A phenylalanine juts from a helix of the ascorbate-specific PTS system EIIB component, with an isoleucine and a methionine close by. This protein is the target, and a 63-residue minibinder lies across the patch using its second and third helices and the loop between them. Every structure and every verdict on binding here comes from computation rather than experiment.

Target sequence: MKKVLIVCGNGLGSSFIVEMNVKKILAEMNKEAEVAHTDLTSAKSETADLILSANDIAEHLVGHSAKVVGLSNLLDNNKIKEILAEHI

Starting binder: SMEMRFERLLQKYRHNERAVRIGYRNFRLFLQMLKNSEDMGEAEREDMFQEFMAKLDRHLARQ

Computed backbone of the complex, before any changes:
């Protein structure tokens, strides 16, 4: 099963909202994936198939084994759907 | 209302300025997520709100 990792930065809890949204979108697409969220420091050592993050955070994950996709709006459902369809 | 229930939760943290700021920021984002989800019924909205509140409470407790 593929894994989507949400990295929203600073660890203030906003990432769980994006995680909830991504799970909803995957269910609408009838796709199965593990979805989790973490901070940037932990993300550097955590494995995943796809990382979704803000653009400035994605810059710090260059070289990660996961496909890293930066977004300007982590609640842009249409963009998230496109990314998930391509990589999940 | 969701606003009243959210404010009730925040009362637990009223003396912690950081927790209060985080709470309002996250509630604003949650409402935006619901607004972006046009096909969500009332039962699903309530389920997501309950999940949000539980996760927020745990997060604020660590601040």
């Amino acid at each position: 099963m593929k894994k989507v990792l949400i990295v929203c930065g600073n660890g203030l809890g906003s990432s769980f909202i994006v995680e909830m949204n991504v799970k909803k979108i995957l269910a609408e697409m009838n796709k199965e994936a593990e979805v989790a969220h973490t901070d940037l420091t932990s993300a550097k050592s955590e494995t995943a198939d796809l990382i979704l993050s803000a653009n400035d955070i994605a810059e710090h994950l260059v070289g990660h084994s996961a496909k890293v996709v930066g977004l300007s709006n982590l609640l842009d459902n249409n963009k998230i759907k496109e990314i998930l369809a391509e990589h999940i | 209302s969701m606003e009243m229930r959210f404010e009730r939760l925040l009362q637990k943290y009223r003396h912690n300025e950081r927790a209060v700021r985080i709470g309002y920021r996250n509630f604003r984002l949650f409402l935006q997520m619901l607004k972006n989800s046009e096909d969500m019924g009332e039962a699903e909205r309530e389920d997501m709100f309950q999940e949000f509140m539980a996760k927020l409470d745990r997060h604020l407790a660590r601040q």

Each variant makes one substitution in the baseline, the best binder so far.

## Variant 1: Glu51

Problem: Binder Glu51, in helix 3, rests against target Met20. How does Glu51 to Trp fare?

Solution: Predicted affinity falls sharply, and the model finds no reliable pose. The bulky indole may not fit here.

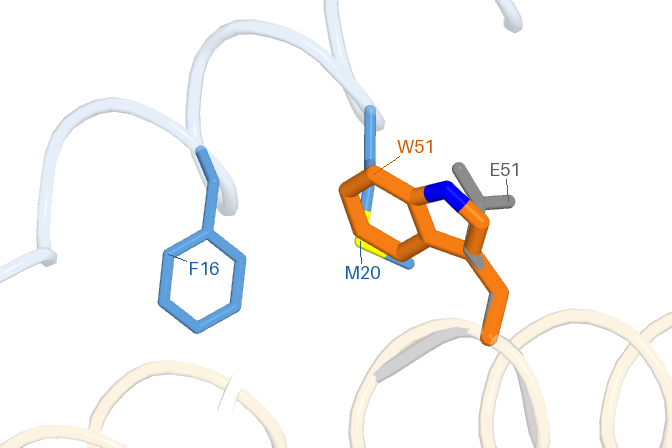
Glu51 to Trp is overlaid on the baseline pose, with the old side chain gray, the new one orange, and target Phe16 and Met20 blue. Only one of the repeated predictions is pictured each time, with dashes for its possible hydrogen bonds; some don't hold up in repeat predictions, and the text doesn't count them.

## Variant 2: Glu44

Problem: Glu44, in binder helix 3, forms a salt bridge with target Lys24. What follows from Glu44 to Arg?

Solution: The variant underperforms in silico and cannot be placed with confidence. Arginine probably repels the lysine that glutamate attracts.

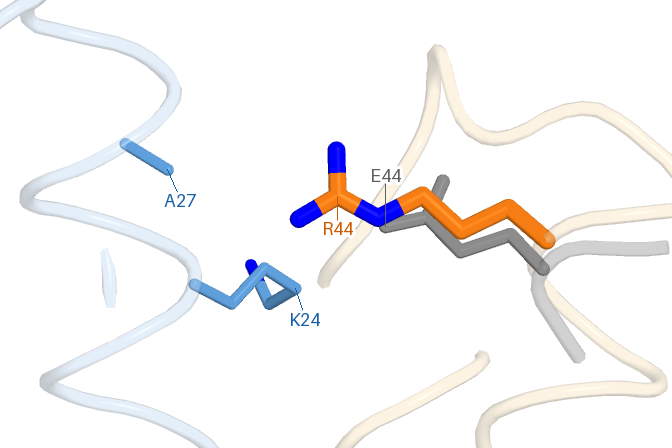
Glu44 to Arg appears with target Lys24 and Ala27.

## Variant 3: Gln32

Problem: Gln32, in binder helix 2, leans on target Leu75. What does Gln32 to Val do?

Solution: It comes out behind in the prediction, with an uncertain pose. Valine may be too short, and its branching suits helices less well.

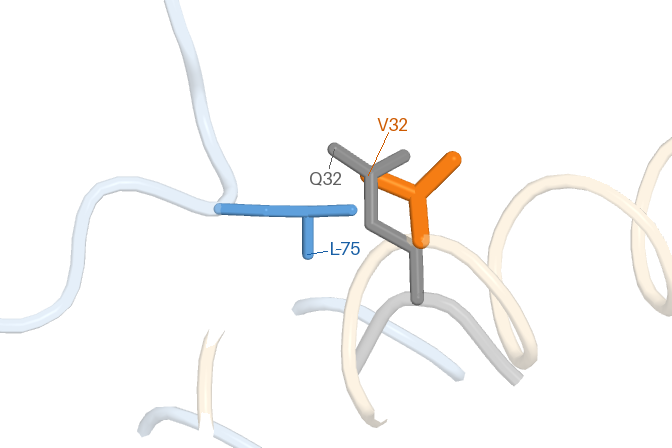
Gln32 to Val is shown beside target Leu75.

## Variant 4: Phe30

Problem: Phe30, in binder helix 2, only grazes target Ile17 and Met20. How does Phe30 to Ile compare?

Solution: By the model, it is far less likely to bind, and no clear pose emerges. Such light contacts do not explain this; the ring may support the binder's own fold.

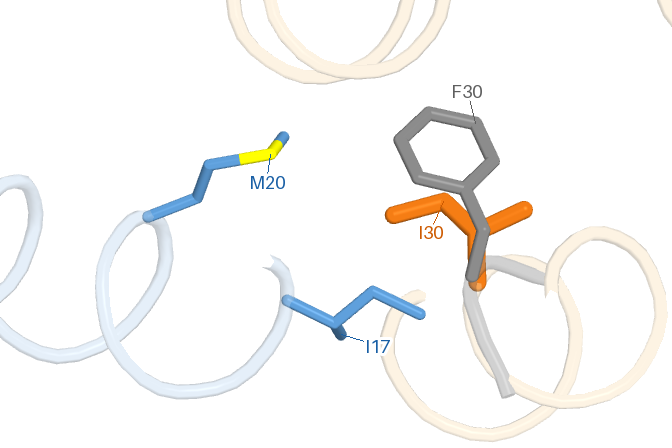
Phe30 to Ile appears with target Ile17 and Met20.

## Variant 5: Phe30

Problem: Binder Phe30 to Arg puts a charge at the same spot, near target Ile17 and Met20. What happens?

Solution: The variant underperforms badly in silico, without a dependable pose. A charge likely suits these nonpolar surroundings poorly.

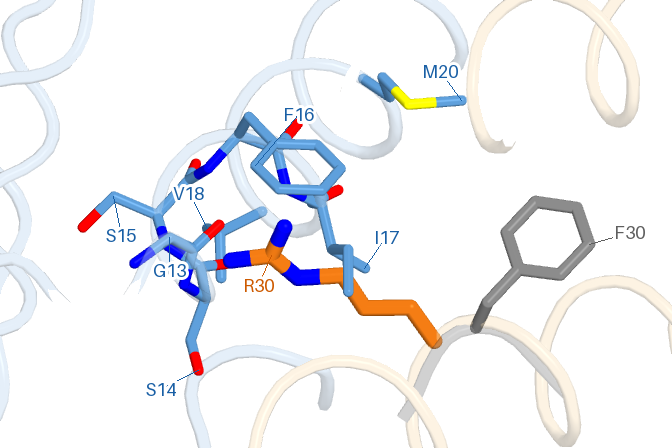
Phe30 to Arg is overlaid on the baseline pose, with target Gly13 through Val18 and Met20.

## Variant 6: Lys55

Problem: Lys55, in binder helix 3, lies against target Phe16 and near the like-charged target Lys23. What does Lys55 to Arg bring?

Solution: Predicted affinity rises, and this becomes the baseline. Arg55 keeps both neighbours and adds a salt bridge to target Glu19, plausibly through its longer reach. Binder Glu44 meanwhile loses its contact and salt bridge with target Lys24, suggesting that pairing is dispensable.

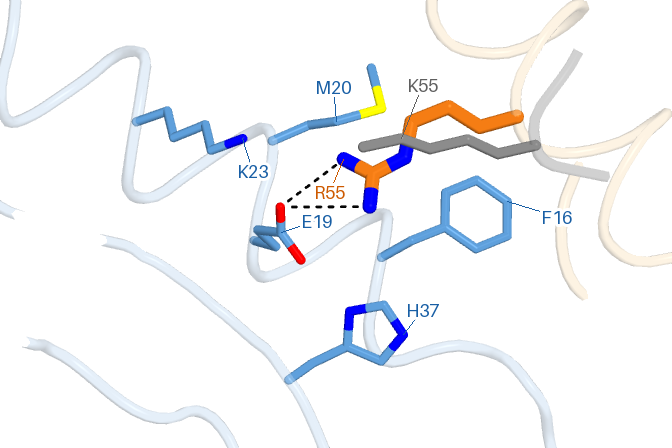
Lys55 to Arg is shown with target Phe16, Glu19, Met20, Lys23 and His37.

## Variant 7: Ser37

Problem: Ser37, in the binder's loop, hydrogen-bonds to target Lys24. How does Ser37 to Asn fare?

Solution: It comes out ahead in the prediction and is carried forward. Asn37 rests on target Lys24 and hydrogen-bonds to target Asn21 and Asn77, so the amide probably anchors the loop. Elsewhere, binder His59 gains a hydrogen bond to the backbone of target Leu12, while binder Met48 leaves target Lys24.

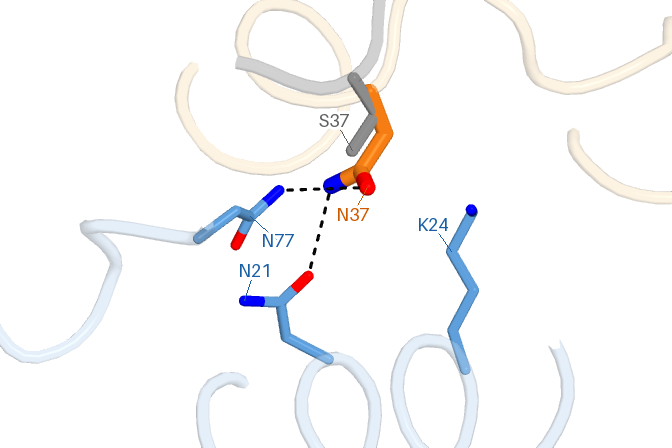
Ser37 to Asn appears with target Asn21, Lys24 and Asn77.

## Variant 8: Asn37

Problem: Binder Asn37 now links target Asn21 and Asn77 while touching Lys24. What does the similarly shaped Asn37 to Asp do?

Solution: Predicted affinity falls. Asp37 forms a salt bridge with target Lys24 but loses both hydrogen bonds and sits near negative target Glu28, apparently a poor trade. Binder Asn26 and His59 also lose hydrogen bonds to the target backbone.

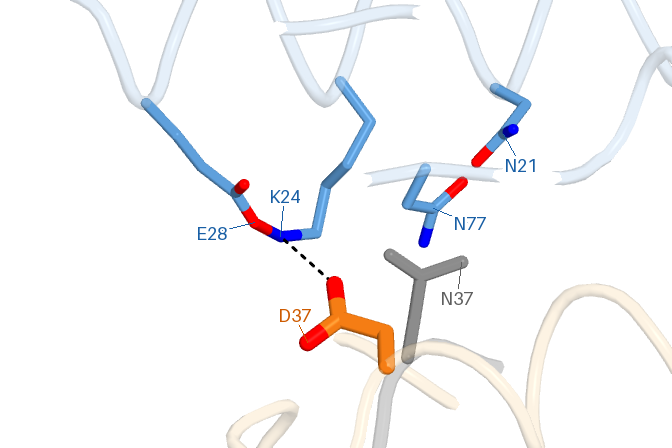
Asn37 to Asp is shown with target Asn21, Lys24, Glu28 and Asn77.

## Variant 9: Met40

Problem: Met40, in the binder's loop, lies along target Lys24. What follows from Met40 to Arg?

Solution: It comes out far behind in the prediction. Arg40 still touches Lys24 and adds a salt bridge to target Glu28, but binder Met48 loses contact with target Met20. That lost packing may outweigh the new charge pair.

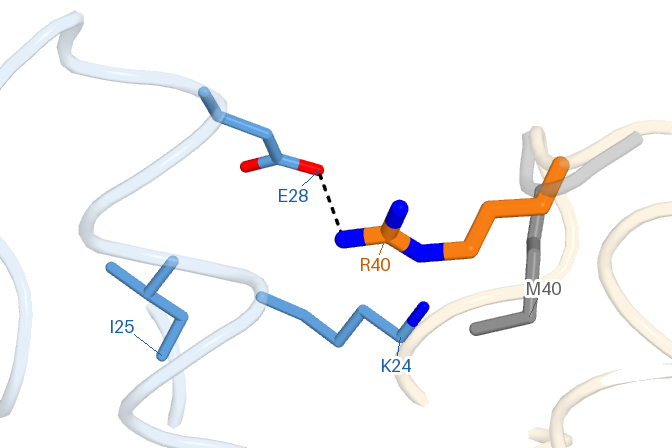
Met40 to Arg appears with target Lys24, Ile25 and Glu28.

## Variant 10: Leu29

Problem: Leu29, in binder helix 2, brushes target Ser14, Ile17 and Leu75. How does Leu29 to Ser compare?

Solution: Predicted affinity drops steeply, and the pose becomes uncertain. Small, polar serine probably leaves a nonpolar gap unfilled.

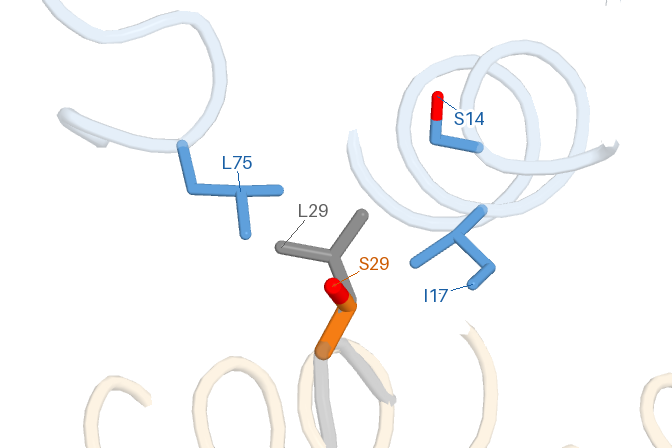
Leu29 to Ser is overlaid on the baseline pose, with target Ser14, Ile17 and Leu75.

## Variant 11: Asn36

Problem: Asn36, in binder helix 2, hydrogen-bonds to the backbone of target Leu75, and its own backbone bonds to target Asn77. What does Asn36 to Asp do?

Solution: The model rates it much less likely to bind and gives no trustworthy pose. Aspartate's side chain cannot donate a hydrogen bond, which the target backbone may require.

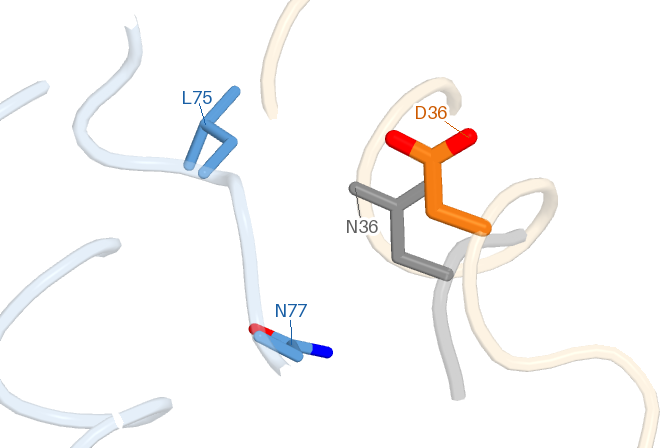
Asn36 to Asp is shown with target Leu75 and Asn77.

## Variant 12: Met33

Problem: Met33, in binder helix 2, nestles among target Ile17, Asn21 and Leu75. How does Met33 to His fare?

Solution: It underperforms heavily in silico, with no settled placement. A rigid, polar ring probably cannot mould to this space as methionine does.

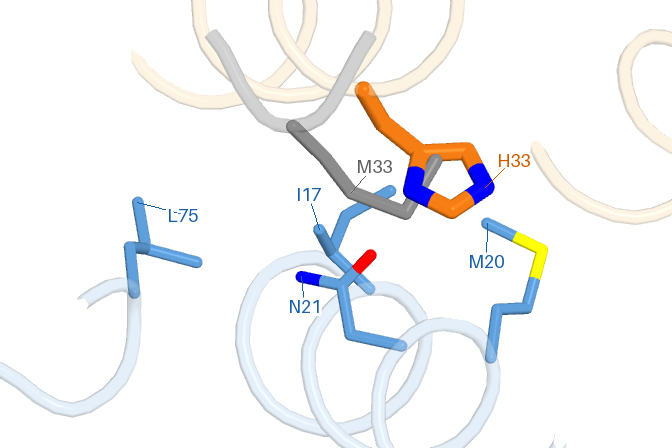
Met33 to His appears with target Ile17, Met20, Asn21 and Leu75.

## Variant 13: Met33

Problem: Binder Met33 to Glu offers a flexible, charged chain to target Ile17, Asn21 and Leu75. What happens?

Solution: Predicted affinity falls a long way, and no convincing pose appears. Together, the two substitutions suggest that this site prefers a nonpolar occupant.

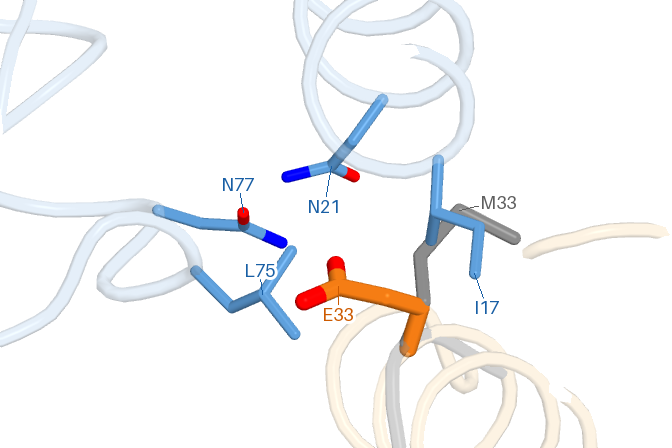
Met33 to Glu is overlaid on the baseline pose, with target Ile17, Asn21, Leu75 and Asn77.

## Variant 14: Phe30

Problem: Binder Phe30 still makes only glancing contact with target Ile17 and Met20. What does Phe30 to Asp bring?

Solution: The variant lands far behind in the prediction, lacking a reliable pose. Aliphatic, positive and negative replacements all do poorly, so the ring itself may matter, perhaps by bracing the binder's helices.

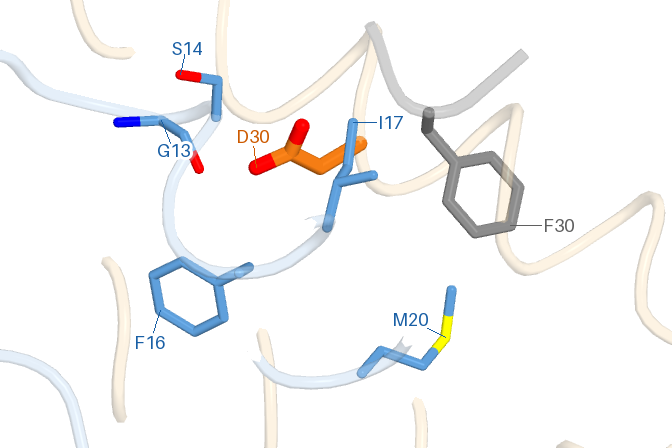
Phe30 to Asp is shown with target Gly13, Ser14, Phe16, Ile17 and Met20.

## Variant 15: Leu29

Problem: Binder Leu29 lightly touches target Ser14, Ile17 and Leu75. What follows from Leu29 to Pro?

Solution: Binding is far less likely, by the model, which cannot place the variant securely. Like serine, proline gives up leucine's nonpolar reach, and it probably distorts helix 2 as well.

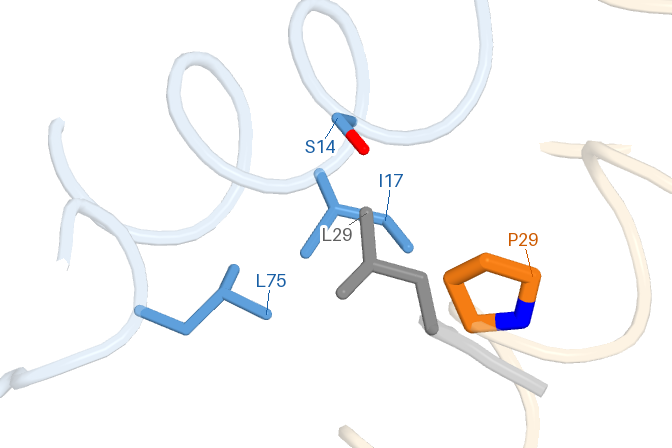
Leu29 to Pro appears with target Ser14, Ile17 and Leu75.

## Variant 16: Asn26

Problem: Asn26, in binder helix 2, hydrogen-bonds to the backbone of target Leu12 and Ser14 and touches target Ile17. How does Asn26 to Leu compare?

Solution: It outperforms the baseline in silico and replaces it. Leu26 gives up the hydrogen bonds and sits against target Ser14 and Ile17. Nonpolar packing may be worth more here than bonds that must compete with water.

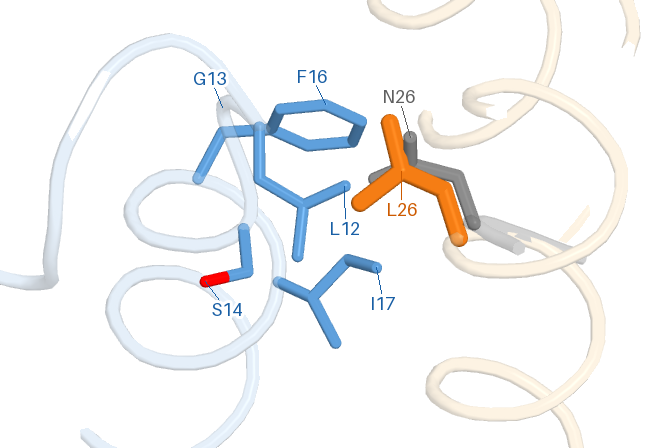
Asn26 to Leu is shown with target Leu12, Gly13, Ser14, Phe16 and Ile17.

## Variant 17: Leu56

Problem: Leu56, in binder helix 3, just skims target Phe16. What does Leu56 to His do?

Solution: Predicted affinity falls sharply. His56 skims Phe16 too, so the contacts offer no explanation; packing within the binder may suffer.

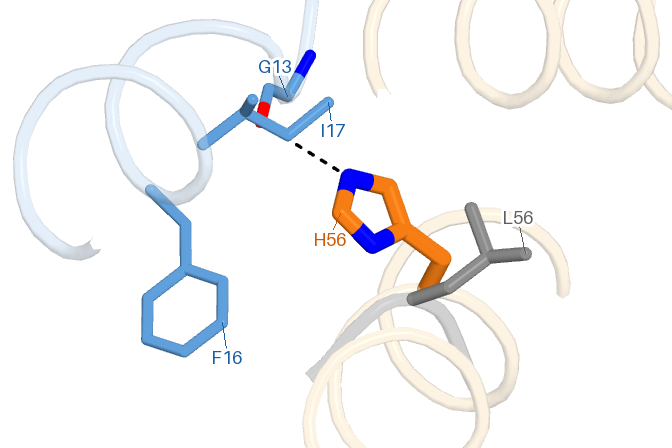
Leu56 to His appears with target Gly13, Phe16 and Ile17.

## What the target wants

The best design is variant 16, which carries Lys55 to Arg, Ser37 to Asn and Asn26 to Leu. It comes out far ahead of the start in the prediction, with a confidently modelled interface.

Final binder: SMEMRFERLLQKYRHNERAVRIGYRLFRLFLQMLKNNEDMGEAEREDMFQEFMARLDRHLARQ

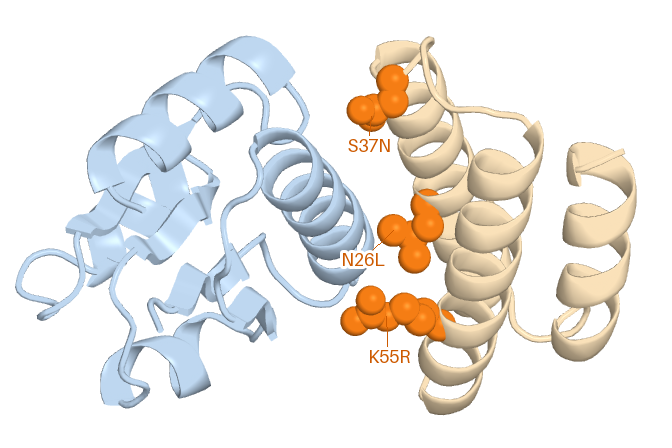
The final complex shows the target pale blue and the binder pale orange, with side chains that differ from the start as orange spheres.

The predictions favor a nonpolar centre, where binder Leu26, Leu29, Met33 and Phe52 surround target Ile17 and between them reach target Phe16 and Leu75. Around it they favor specific polar partners: neutral amides at binder positions 36 and 37 for target Asn21, Asn77 and the Leu75 backbone, and arginine at 55 for target Glu19. They also favor keeping binder Gln32, Met40 and Glu51, along with Phe30 and Leu56, although those last two hardly meet the target.

The model disfavors polar or charged replacements at binder positions 29, 33 and 56, loss of the ring at 30, and proline at 29. It also disfavors valine at 32, aspartate at 36 or 37, arginine at 40 or 44, and tryptophan at 51. A new salt bridge does not guarantee higher predicted affinity, so weigh it against the packing and hydrogen bonds it displaces.